The starting design was a 118-residue nanobody directed at the bacteriophage T5 Orf172 DNA-binding domain-containing protein from Pricia sp. Every structure and effect on binding described here came from computation rather than experiment.

Target sequence: MVYYLYIINCVGTDYYKIGVSDRPKSRVVTLQTGCPYCLELVKKYAFKTKLEAYAAEAVTHRVLNDHLVHGEWFKLKYFKLIRWEHITKGNRQQKEYAYRARLLSQQ

Starting nanobody: QVQLVETGGGLVQAGGSLRLSCATSGFTSNSYVSGWYRQAPGKERELVASILLTVYTYYADSVKGRFTISRDNAKNTISLEMNSLKPDDTAVYYCNIESVVDPEDNNWGQGTQVTVSS

Folding the sequences together gives this model.
């Protein structure tokens, strides 16, 4: 069974929920019933074991703790530019740094 | 502004060891990753090792088992212990501290040369 670290956005806002599920699309539906904002699954990262997924969640929550709003919800102004490879799966190719710098300079 | 200063580079025979150190300005936030990169002549800069939350380490496959990264928050230093050095490890090594949440908060040292002779 595959477990996912998922990231859900309140569309039109900087608010993101970061959690673990084996069915992240179903998790969006469940959460939607209690949320006045449209919710969108914006990222998921697959893990072979439940333990690995919860470990990644714990690291992510600790790293982002200064941006915690409530529960598992975070305010992430620079969401598109976050270096998720440092948090979730270790190193990504170094070329991503150059690409991200260009995207930032175009804003 | 944060400054990073690398020390410990030099010339060493193959099979030898070096310890690189990077003095930092006292970062304590959980959202920063500390790392060592290297760049050989004619090649792109590559990540060698990184450390998050002082315990979560990453190593490039080419250095795994030979290099050890550590961070000492009390001394504000990031260290790279390099053992069993090979000529292919010859490069300029750069210390880096970057925020995983703010791409503009990315800090590099000036680099230190490591040369491994056969």
């Amino acid at each position: 069974m595959v477990y996912y670290l998922y990231i859900i956005n309140c569309v039109g806002t900087d608010y993101y929920k970061i959690g673990v599920s084996d069915r992240p699309k179903s998790r969006v539906v469940t959460l939607q019933t209690g949320c006045p904002y449209c919710l969108e699954l914006v990222k998921k990262y697959a893990f072979k074991t439940k333990l690995e997924a919860y470990a990644a969640e714990a690291v992510t929550h600790r790293v982002l703790n200064d941006h915690l709003v409530h529960g598992e919800w975070f305010k992430l102004k620079y969401f598109k530019l976050i270096r998720w490879e440092h948090i979730t799966k270790g190193n990504r190719q170094q070329k991503e740094y150059a690409y991200r710098a260009r995207l930032l300079s175009q804003q | 502004q944060v400054q990073l200063v690398e020390t410990g580079g030099g010339l060493v025979q193959a099979g030898g060891s070096l310890r690189l150190s990077c003095a930092t300005s006292g970062f304590t936030s959980n959202s920063y990753v500390s790392g060592w990169y290297r760049q050989a002549p004619g090649k792109e800069r590559e990540l060698v090792a990184s450390i998050l939350l002082t315990v979560y380490t990453y190593y490039a496959d080419s250095v795994k088992g030979r290099f050890t990264i550590s961070r000492d928050n009390a001394k504000n230093t990031i260290s790279l212990e390099m053992n069993s050095l090979k000529p292919d490890d010859t490069a300029v090594y750069y210390c880096n501290i970057e925020s995983v949440v703010d791409p503009e908060d990315n800090n590099w040292g000036q680099g230190t040369q490591v040369t491994v002779s056969s």

Residues are numbered sequentially along each chain, not by an antibody scheme. The binder's CDR1 and CDR2 loops lay mainly against the target helix carrying Val59, Arg62 and Val63. CDR3 reached the target's His67, Tyr78, Leu81, Arg83, His86 and Ile87, holding Arg83 by a salt bridge and a backbone hydrogen bond.

## Round 1: positions 58, 99 and 103

The binder received phenylalanine in place of Tyr58, arginine in place of Ser99 and leucine in place of Pro103. Tyr58 had grazed target Gly90, Ser99 had no steady partner, and Pro103 had rested on target Tyr78 and Leu81. The result was likely a poorer binder than the starting design. No reliable pose emerged, though losing proline may have loosened CDR3.

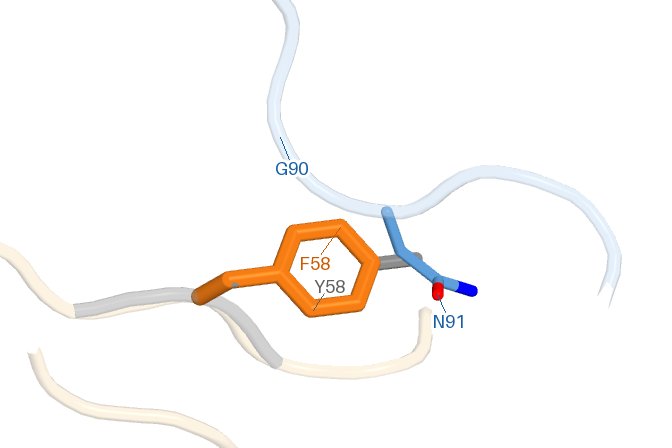
Phenylalanine in place of Tyr58, overlaid on the earlier pose near target Gly90 and Asn91, with the old side chain gray, the new one orange and target residues blue. The close-ups each come from a single predicted structure, whose polar contacts are dashed; only those that persist from model to model count as bonds in the text.

## Round 2: positions 33 and 100

Asparagine went in place of the binder's Val33, which touched target His86, and tryptophan in place of Val100, which lay against target Arg83, His86 and Ile87. The variant was predicted to underperform the working design, still the starting sequence. Its placement was uncertain, but tryptophan may have been too bulky beside the backbone bond to Arg83.

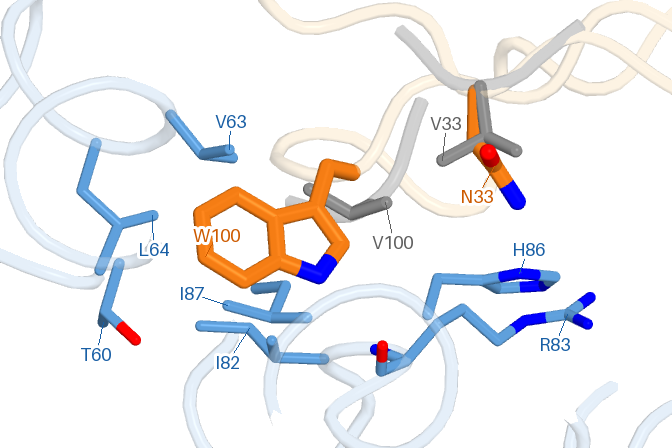
Tryptophan in place of Val100 and asparagine in place of Val33, overlaid on the earlier pose near target Arg83, His86 and Ile87.

## Round 3: positions 52 and 56

Arginine was put in place of both Leu52 and Tyr56 in CDR2. Leu52 had covered target Val63, while Tyr56 had touched target Val59 and hydrogen-bonded to Arg62. The prediction flagged a possible affinity loss. No pose was dependable, but added positive charge plausibly suited neither the valines nor Arg62.

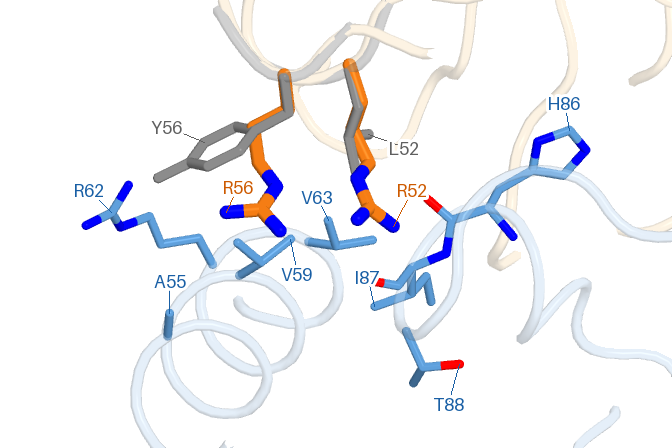
Arginine in place of Leu52 and Tyr56, overlaid on the earlier pose near target Val59, Arg62 and Val63.

## Round 4: positions 31 and 104

The binder took glycine in place of Ser31, which touched target Val63, and proline in place of Glu104, which had no stable contact. Predicted binding stayed about level, and neither substitution was kept. The pose was uncertain, but the tie suggested that neither original side chain was essential.

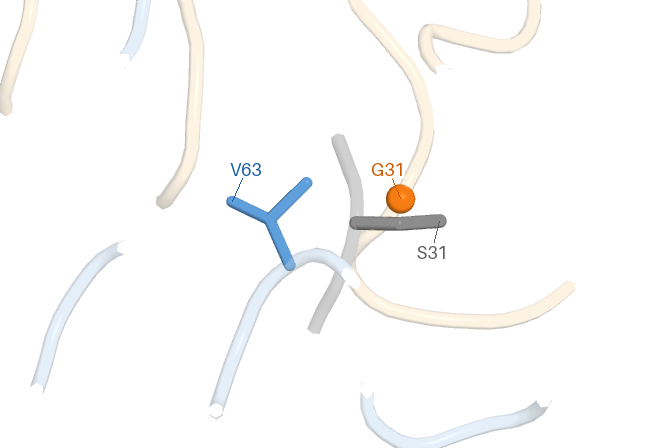
Glycine in place of Ser31, beside target Val63.

## Round 5: position 101

Phenylalanine went in place of the binder's Val101, which lay against target His67. This was likely a weaker binder than the working design. Although no trustworthy pose was obtained, the substitution stood alone, suggesting too little room for an aromatic ring here.

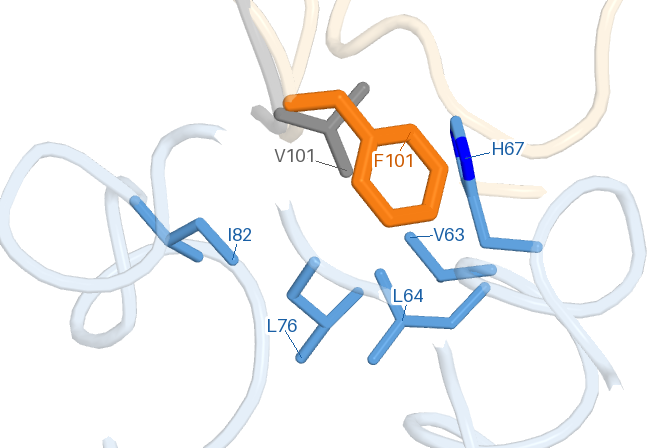
Phenylalanine in place of Val101, overlaid on the earlier pose near target Leu64, His67 and Ile82.

## Round 6: positions 31 and 58

Leucine was put in place of the binder's Ser31, next to target Val63, and of Tyr58, which brushed target Gly90. With both present, the binder was predicted to fall short of the working design. It had no clear pose, though crowding at position 31 was one possible cause.

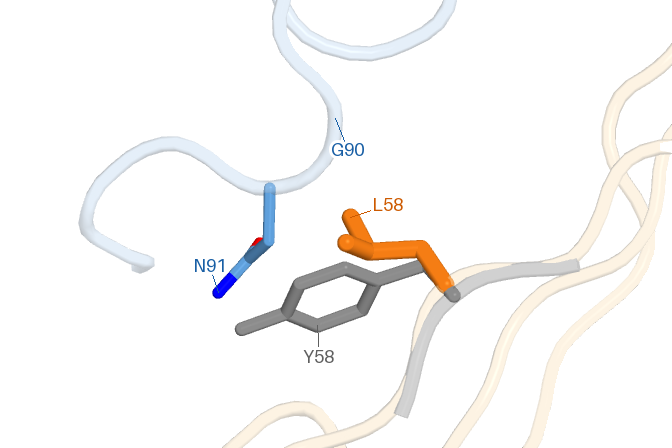
Leucine in place of Tyr58, overlaid on the earlier pose near target Gly90 and Asn91.

## Round 7: positions 31, 99 and 106

The binder received tyrosine in place of Ser31 and glutamine in place of both Ser99 and Asn106. Ser31 had touched target Val63, Ser99 had no regular partner, and Asn106 had just reached target Arg83. The model signalled a possible drop in affinity. No pose could be trusted, but enlarging either serine may have crowded the interface.

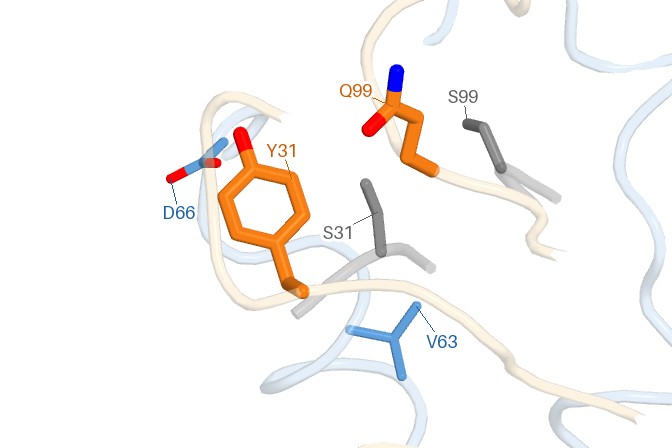
Tyrosine in place of Ser31 and glutamine in place of Ser99, overlaid on the earlier pose with target Val63 and Asp66.

## Round 8: positions 33 and 56

Glutamine went in place of the binder's Val33, which touched target His86, and glutamate in place of Tyr56, which met target Val59 and Arg62. Predicted binding stayed roughly the same, and the working design was retained. In a shifted pose, Gln33 packed against His86 and hydrogen-bonded to it, while Glu56 kept Val59 but made no bond to Arg62. The gain and loss may have cancelled.

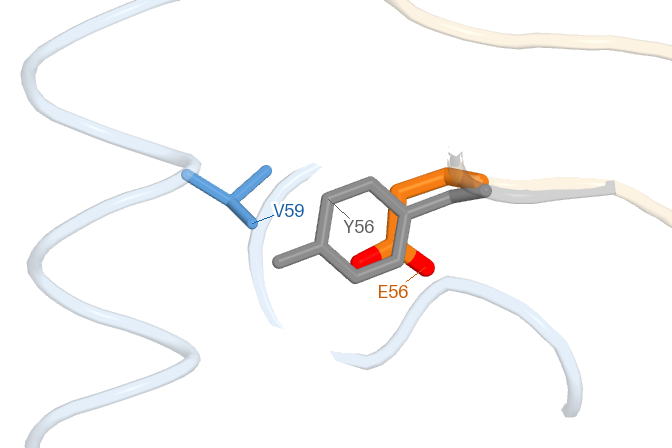
Glutamate in place of Tyr56 beside target Val59, with the old binder overlaid on the new pose.

## Round 9: positions 53 and 104

The binder took glycine in place of Leu53, which covered target Arg62 and Val63, and aspartate in place of Glu104, which lacked a steady partner. The pair likely made a poorer binder than the working design. The pose was unresolved, but removing leucine's nonpolar bulk seemed a likelier cause than shortening a free acidic side chain.

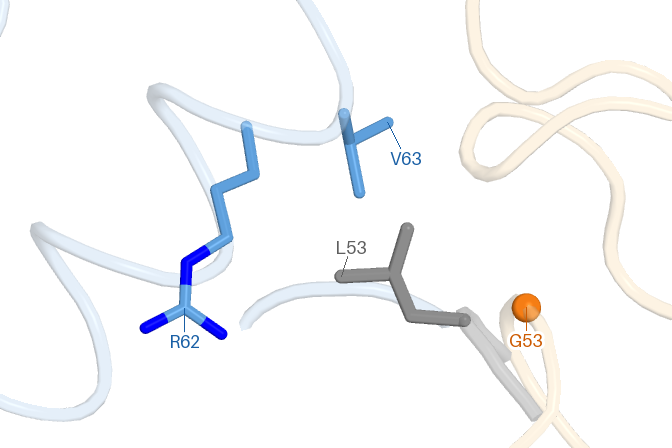
Glycine in place of Leu53, overlaid on the earlier pose near target Arg62 and Val63.

## Round 10: positions 56 and 98

Leucine went in place of the binder's Tyr56, which met target Val59 and Arg62, and aspartate in place of Glu98, the salt-bridge partner of target Arg83. The variant was predicted to outperform the working design by a wide margin, and replaced it.

The pose shifted. Leu56 gave up the Arg62 bond but packed against target Val59, Gln93 and Gln94, and Asp98 preserved the salt bridge. The binder's Leu53 reached target Tyr97, while Thr57 and Ser99 gained backbone hydrogen bonds to target Gln93 and Arg83, respectively. The smaller side chains may have let the binder settle against another helix, though their contributions could not be separated.

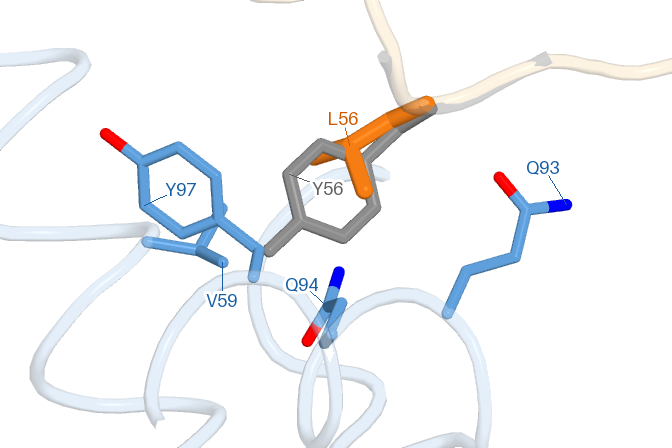
Leucine in place of Tyr56 among target Val59, Gln93, Gln94 and Tyr97, with the old binder overlaid on the new pose.

## Round 11: positions 31 and 99

The binder received tyrosine in place of Ser31, now only grazing target Val63, and glycine in place of Ser99, which had a backbone bond to target Arg83. The prediction flagged a possible large affinity loss. No reliable pose remained. Every variant with a large residue at position 31 had fared poorly, although never in isolation, and glycine could also have made CDR3 too flexible.

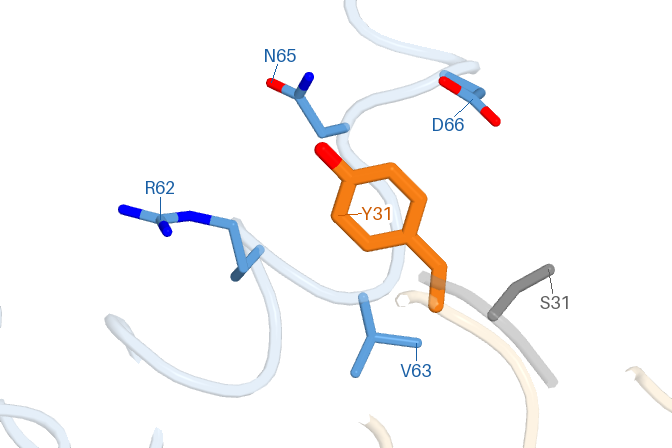
Tyrosine in place of Ser31, overlaid on the earlier pose near target Arg62, Val63 and Asp66.

## Round 12: positions 52, 55 and 102

The binder took phenylalanine in place of Leu52, isoleucine in place of Val55 and asparagine in place of Asp102. Leu52 had touched target Val63, Val55 had skimmed target Gln93 and Tyr97, and Asp102 had rested on target Tyr78. Predicted binding went down.

Phe52 kept Val63, and Ile55 packed on target Arg100 and Leu104, with a backbone bond to Arg100. Asn102 lost Tyr78, however, and the binder's Asn30, Leu53 and Leu56 left target Val63, Tyr97 and Gln93, respectively. New CDR2 contacts further along the Tyr97 helix apparently did not repay these losses.

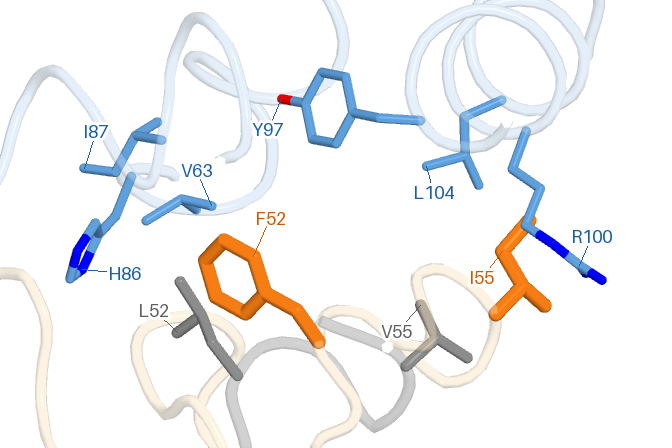
Phenylalanine in place of Leu52 and isoleucine in place of Val55, with target Val63, Tyr97, Arg100 and Leu104.

## Round 13: positions 98 and 103

Proline went in place of the binder's Asp98, which paired with target Arg83, and threonine in place of Pro103, which lay on target Tyr78 and Leu81. The result was likely a far poorer binder than the working design. Its pose was undetermined, but proline cannot form the salt bridge, and moving a proline within CDR3 could have reshaped the loop.

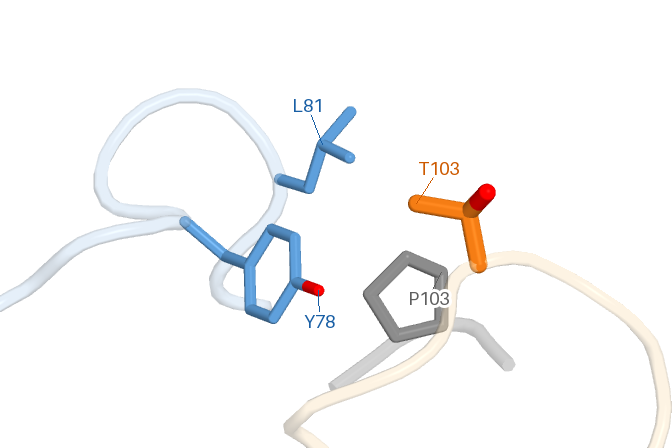
Threonine in place of Pro103, overlaid on the earlier pose near target Tyr78 and Leu81.

## Round 14: positions 30 and 58

The binder received serine in place of Asn30 and asparagine in place of Tyr58. Asn30 had touched target Arg62 and Val63 and bonded to the Arg62 backbone, while Tyr58 had no steady contact. The variant was predicted to surpass the working design and was carried forward.

Ser30 hydrogen-bonded to target Arg62 and to the backbones of Arg62 and Val63, and Asn58 bonded to target Asn91. The binder's Thr57 moved its bonding from target Gln93 to Gln94, and Leu53 lost target Tyr97. Either new polar side chain may have helped by fitting its partners more closely.

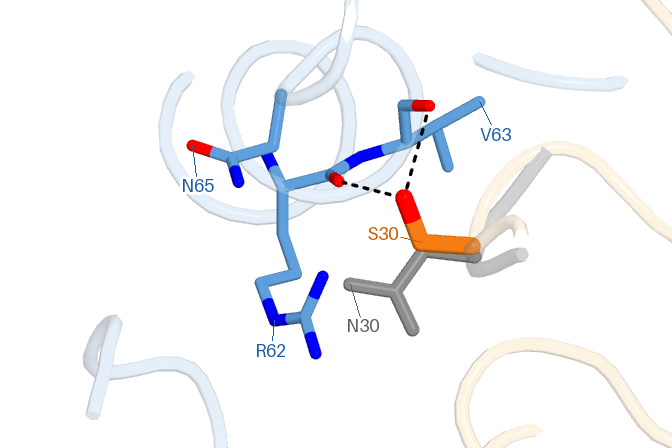
Serine in place of Asn30, with target Arg62, Val63 and Asn65.

## Round 15: position 100

Leucine went in place of the binder's Val100, which touched target Ile87 and bonded backbone to backbone with Arg83. The model signalled a possible affinity gain, and this became the working design.

Leu100 kept the backbone bond and packed against Arg83 and His86 instead of Ile87. The binder's Leu53 and Val55 also met target Tyr97, although Thr57 lost its bonds to target Gln94. Leucine's extra reach probably filled the site without the bulk of the tryptophan in round 2.

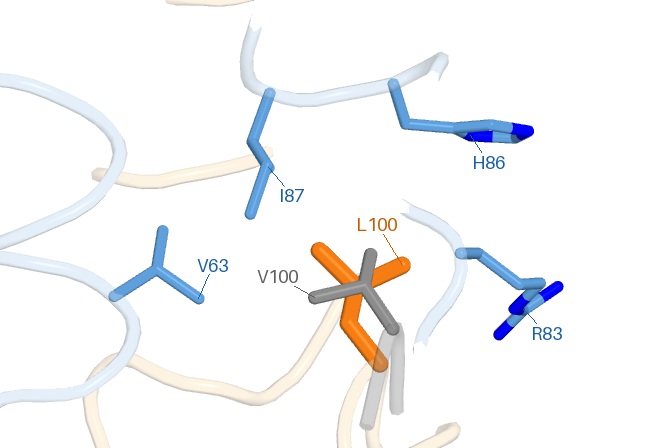
Leucine in place of Val100, among target Val63, Arg83, His86 and Ile87.

## Round 16: position 53

Glycine was put in place of the binder's Leu53, which now lay against target Arg62, Val63 and Tyr97. Predicted binding fell sharply. No dependable pose was found, but this lone substitution supported the reading of round 9: leucine probably filled a gap between the target helices that glycine left empty.

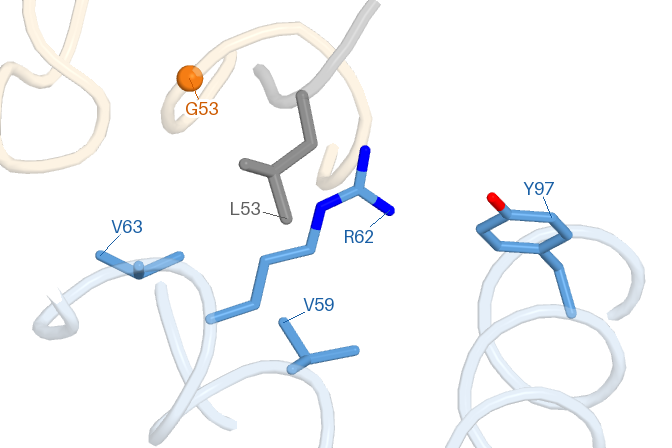
Glycine in place of Leu53, with target Val59, Arg62, Val63 and Tyr97.

## Round 17: positions 28, 56 and 102

The binder took isoleucine in place of both Thr28 and Leu56, and leucine in place of Asp102. Thr28 had no stable partner, Leu56 touched target Val59, Gln93 and Gln94, and Asp102 touched target Tyr78. This was likely a better binder than the working design, and all three substitutions were kept.

The new residues had the same partners as the old. The binder's Val55 gained target Arg100 and Leu100 gained target Val63, while Ser30 and Leu53 lost contact with Val63. Leucine may suit the Tyr78 ring better than a charged aspartate, but the contacts did not single out a cause.

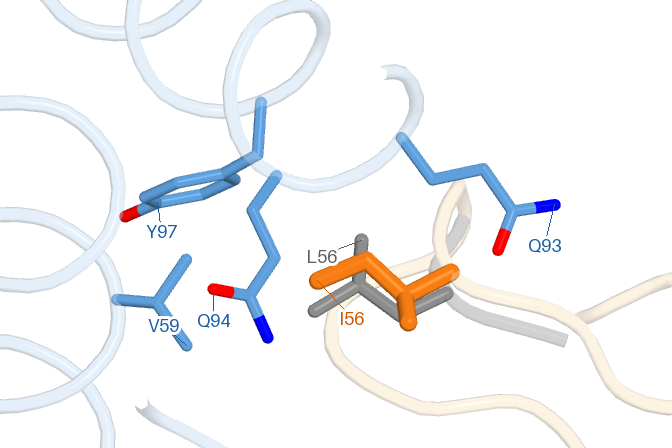
Isoleucine in place of Leu56, among target Val59, Gln93, Gln94 and Tyr97.

## Round 18: positions 100 and 101

Asparagine went in place of the binder's Leu100, which packed on target Val63, Arg83 and His86, and isoleucine in place of Val101, which sat among target Leu64, His67 and Ile82. The variant was predicted to trail the working design badly. Its placement was unclear. A polar amide may have been costly in leucine's site, and isoleucine, like phenylalanine earlier, may have overfilled valine's.

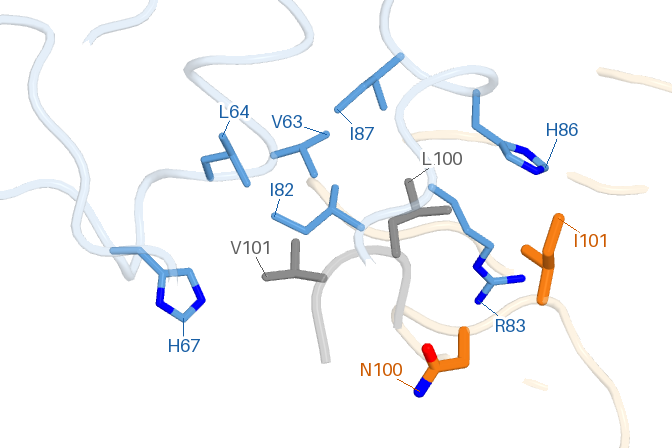
Asparagine in place of Leu100 and isoleucine in place of Val101, overlaid on the earlier pose near target Val63, His67, Ile82 and His86.

## Round 19: positions 53, 55 and 101

The binder received aspartate in place of Leu53, serine in place of Val55 and proline in place of Val101. Leu53 had touched target Val59, Arg62 and Tyr97, Val55 target Tyr97 and Arg100, and Val101 target Leu64, His67 and Ile82. The prediction flagged a possible steep loss of affinity. No credible pose emerged. Polar side chains probably weakened the packing around Tyr97, and proline may have distorted CDR3.

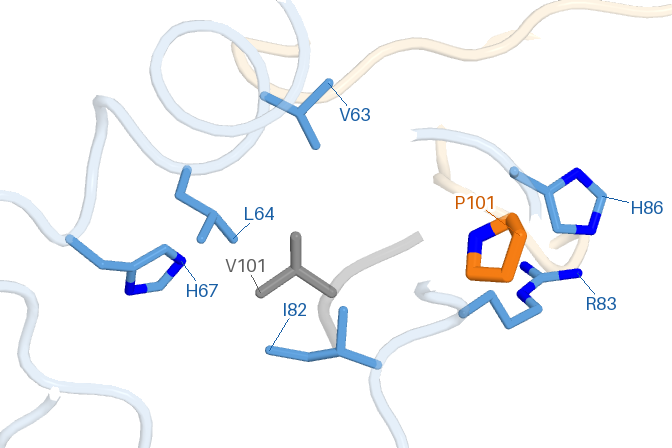
Proline in place of Val101, overlaid on the earlier pose near target Leu64, His67 and Ile82.

## The final design

The round 17 design was the best overall, with a confidently modelled interface and far better predicted binding than the start. It carried Ile28, Ser30, Ile56, Asn58, Asp98, Leu100 and Leu102.

Final nanobody: QVQLVETGGGLVQAGGSLRLSCATSGFISSSYVSGWYRQAPGKERELVASILLTVITNYADSVKGRFTISRDNAKNTISLEMNSLKPDDTAVYYCNIDSLVLPEDNNWGQGTQVTVSS

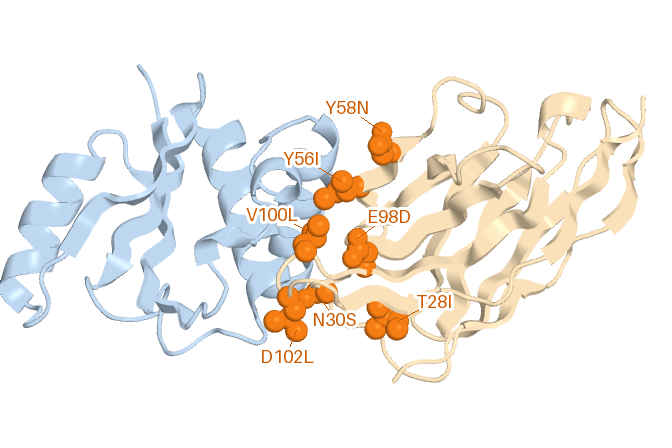
The final complex, with the target pale blue, the binder pale orange and side chains that differ from the start as orange spheres.

The predictions favored medium-sized aliphatic side chains across CDR2: Leu52 on target Val63, Leu53 against Val59, Arg62 and Tyr97, Val55 against Tyr97 and Arg100, and isoleucine or leucine at position 56 against Val59, Gln93 and Gln94. In CDR1 they favored small residues, with Ser30 bonding to target Arg62 and Ser31 beside Val63.

In CDR3, the favored arrangement held target Arg83 with a salt bridge from Asp98 and backbone bonds from Ser99 and Leu100. Leu100 also covered target Val63 and His86, Val101 fitted among Leu64, His67 and Ile82, and Leu102 and Pro103 lay on Tyr78, with the proline also touching Leu81.

Single substitutions gave the firmest evidence, favoring leucine at binder position 100 and arguing against glycine at 53 and phenylalanine at 101. Combined substitutions suggested, less surely, avoiding bulk at 31, arginine at 52 and 56, polar residues at 53, 55 and 100, tryptophan at 100, and loss of the acid at 98 or the proline at 103.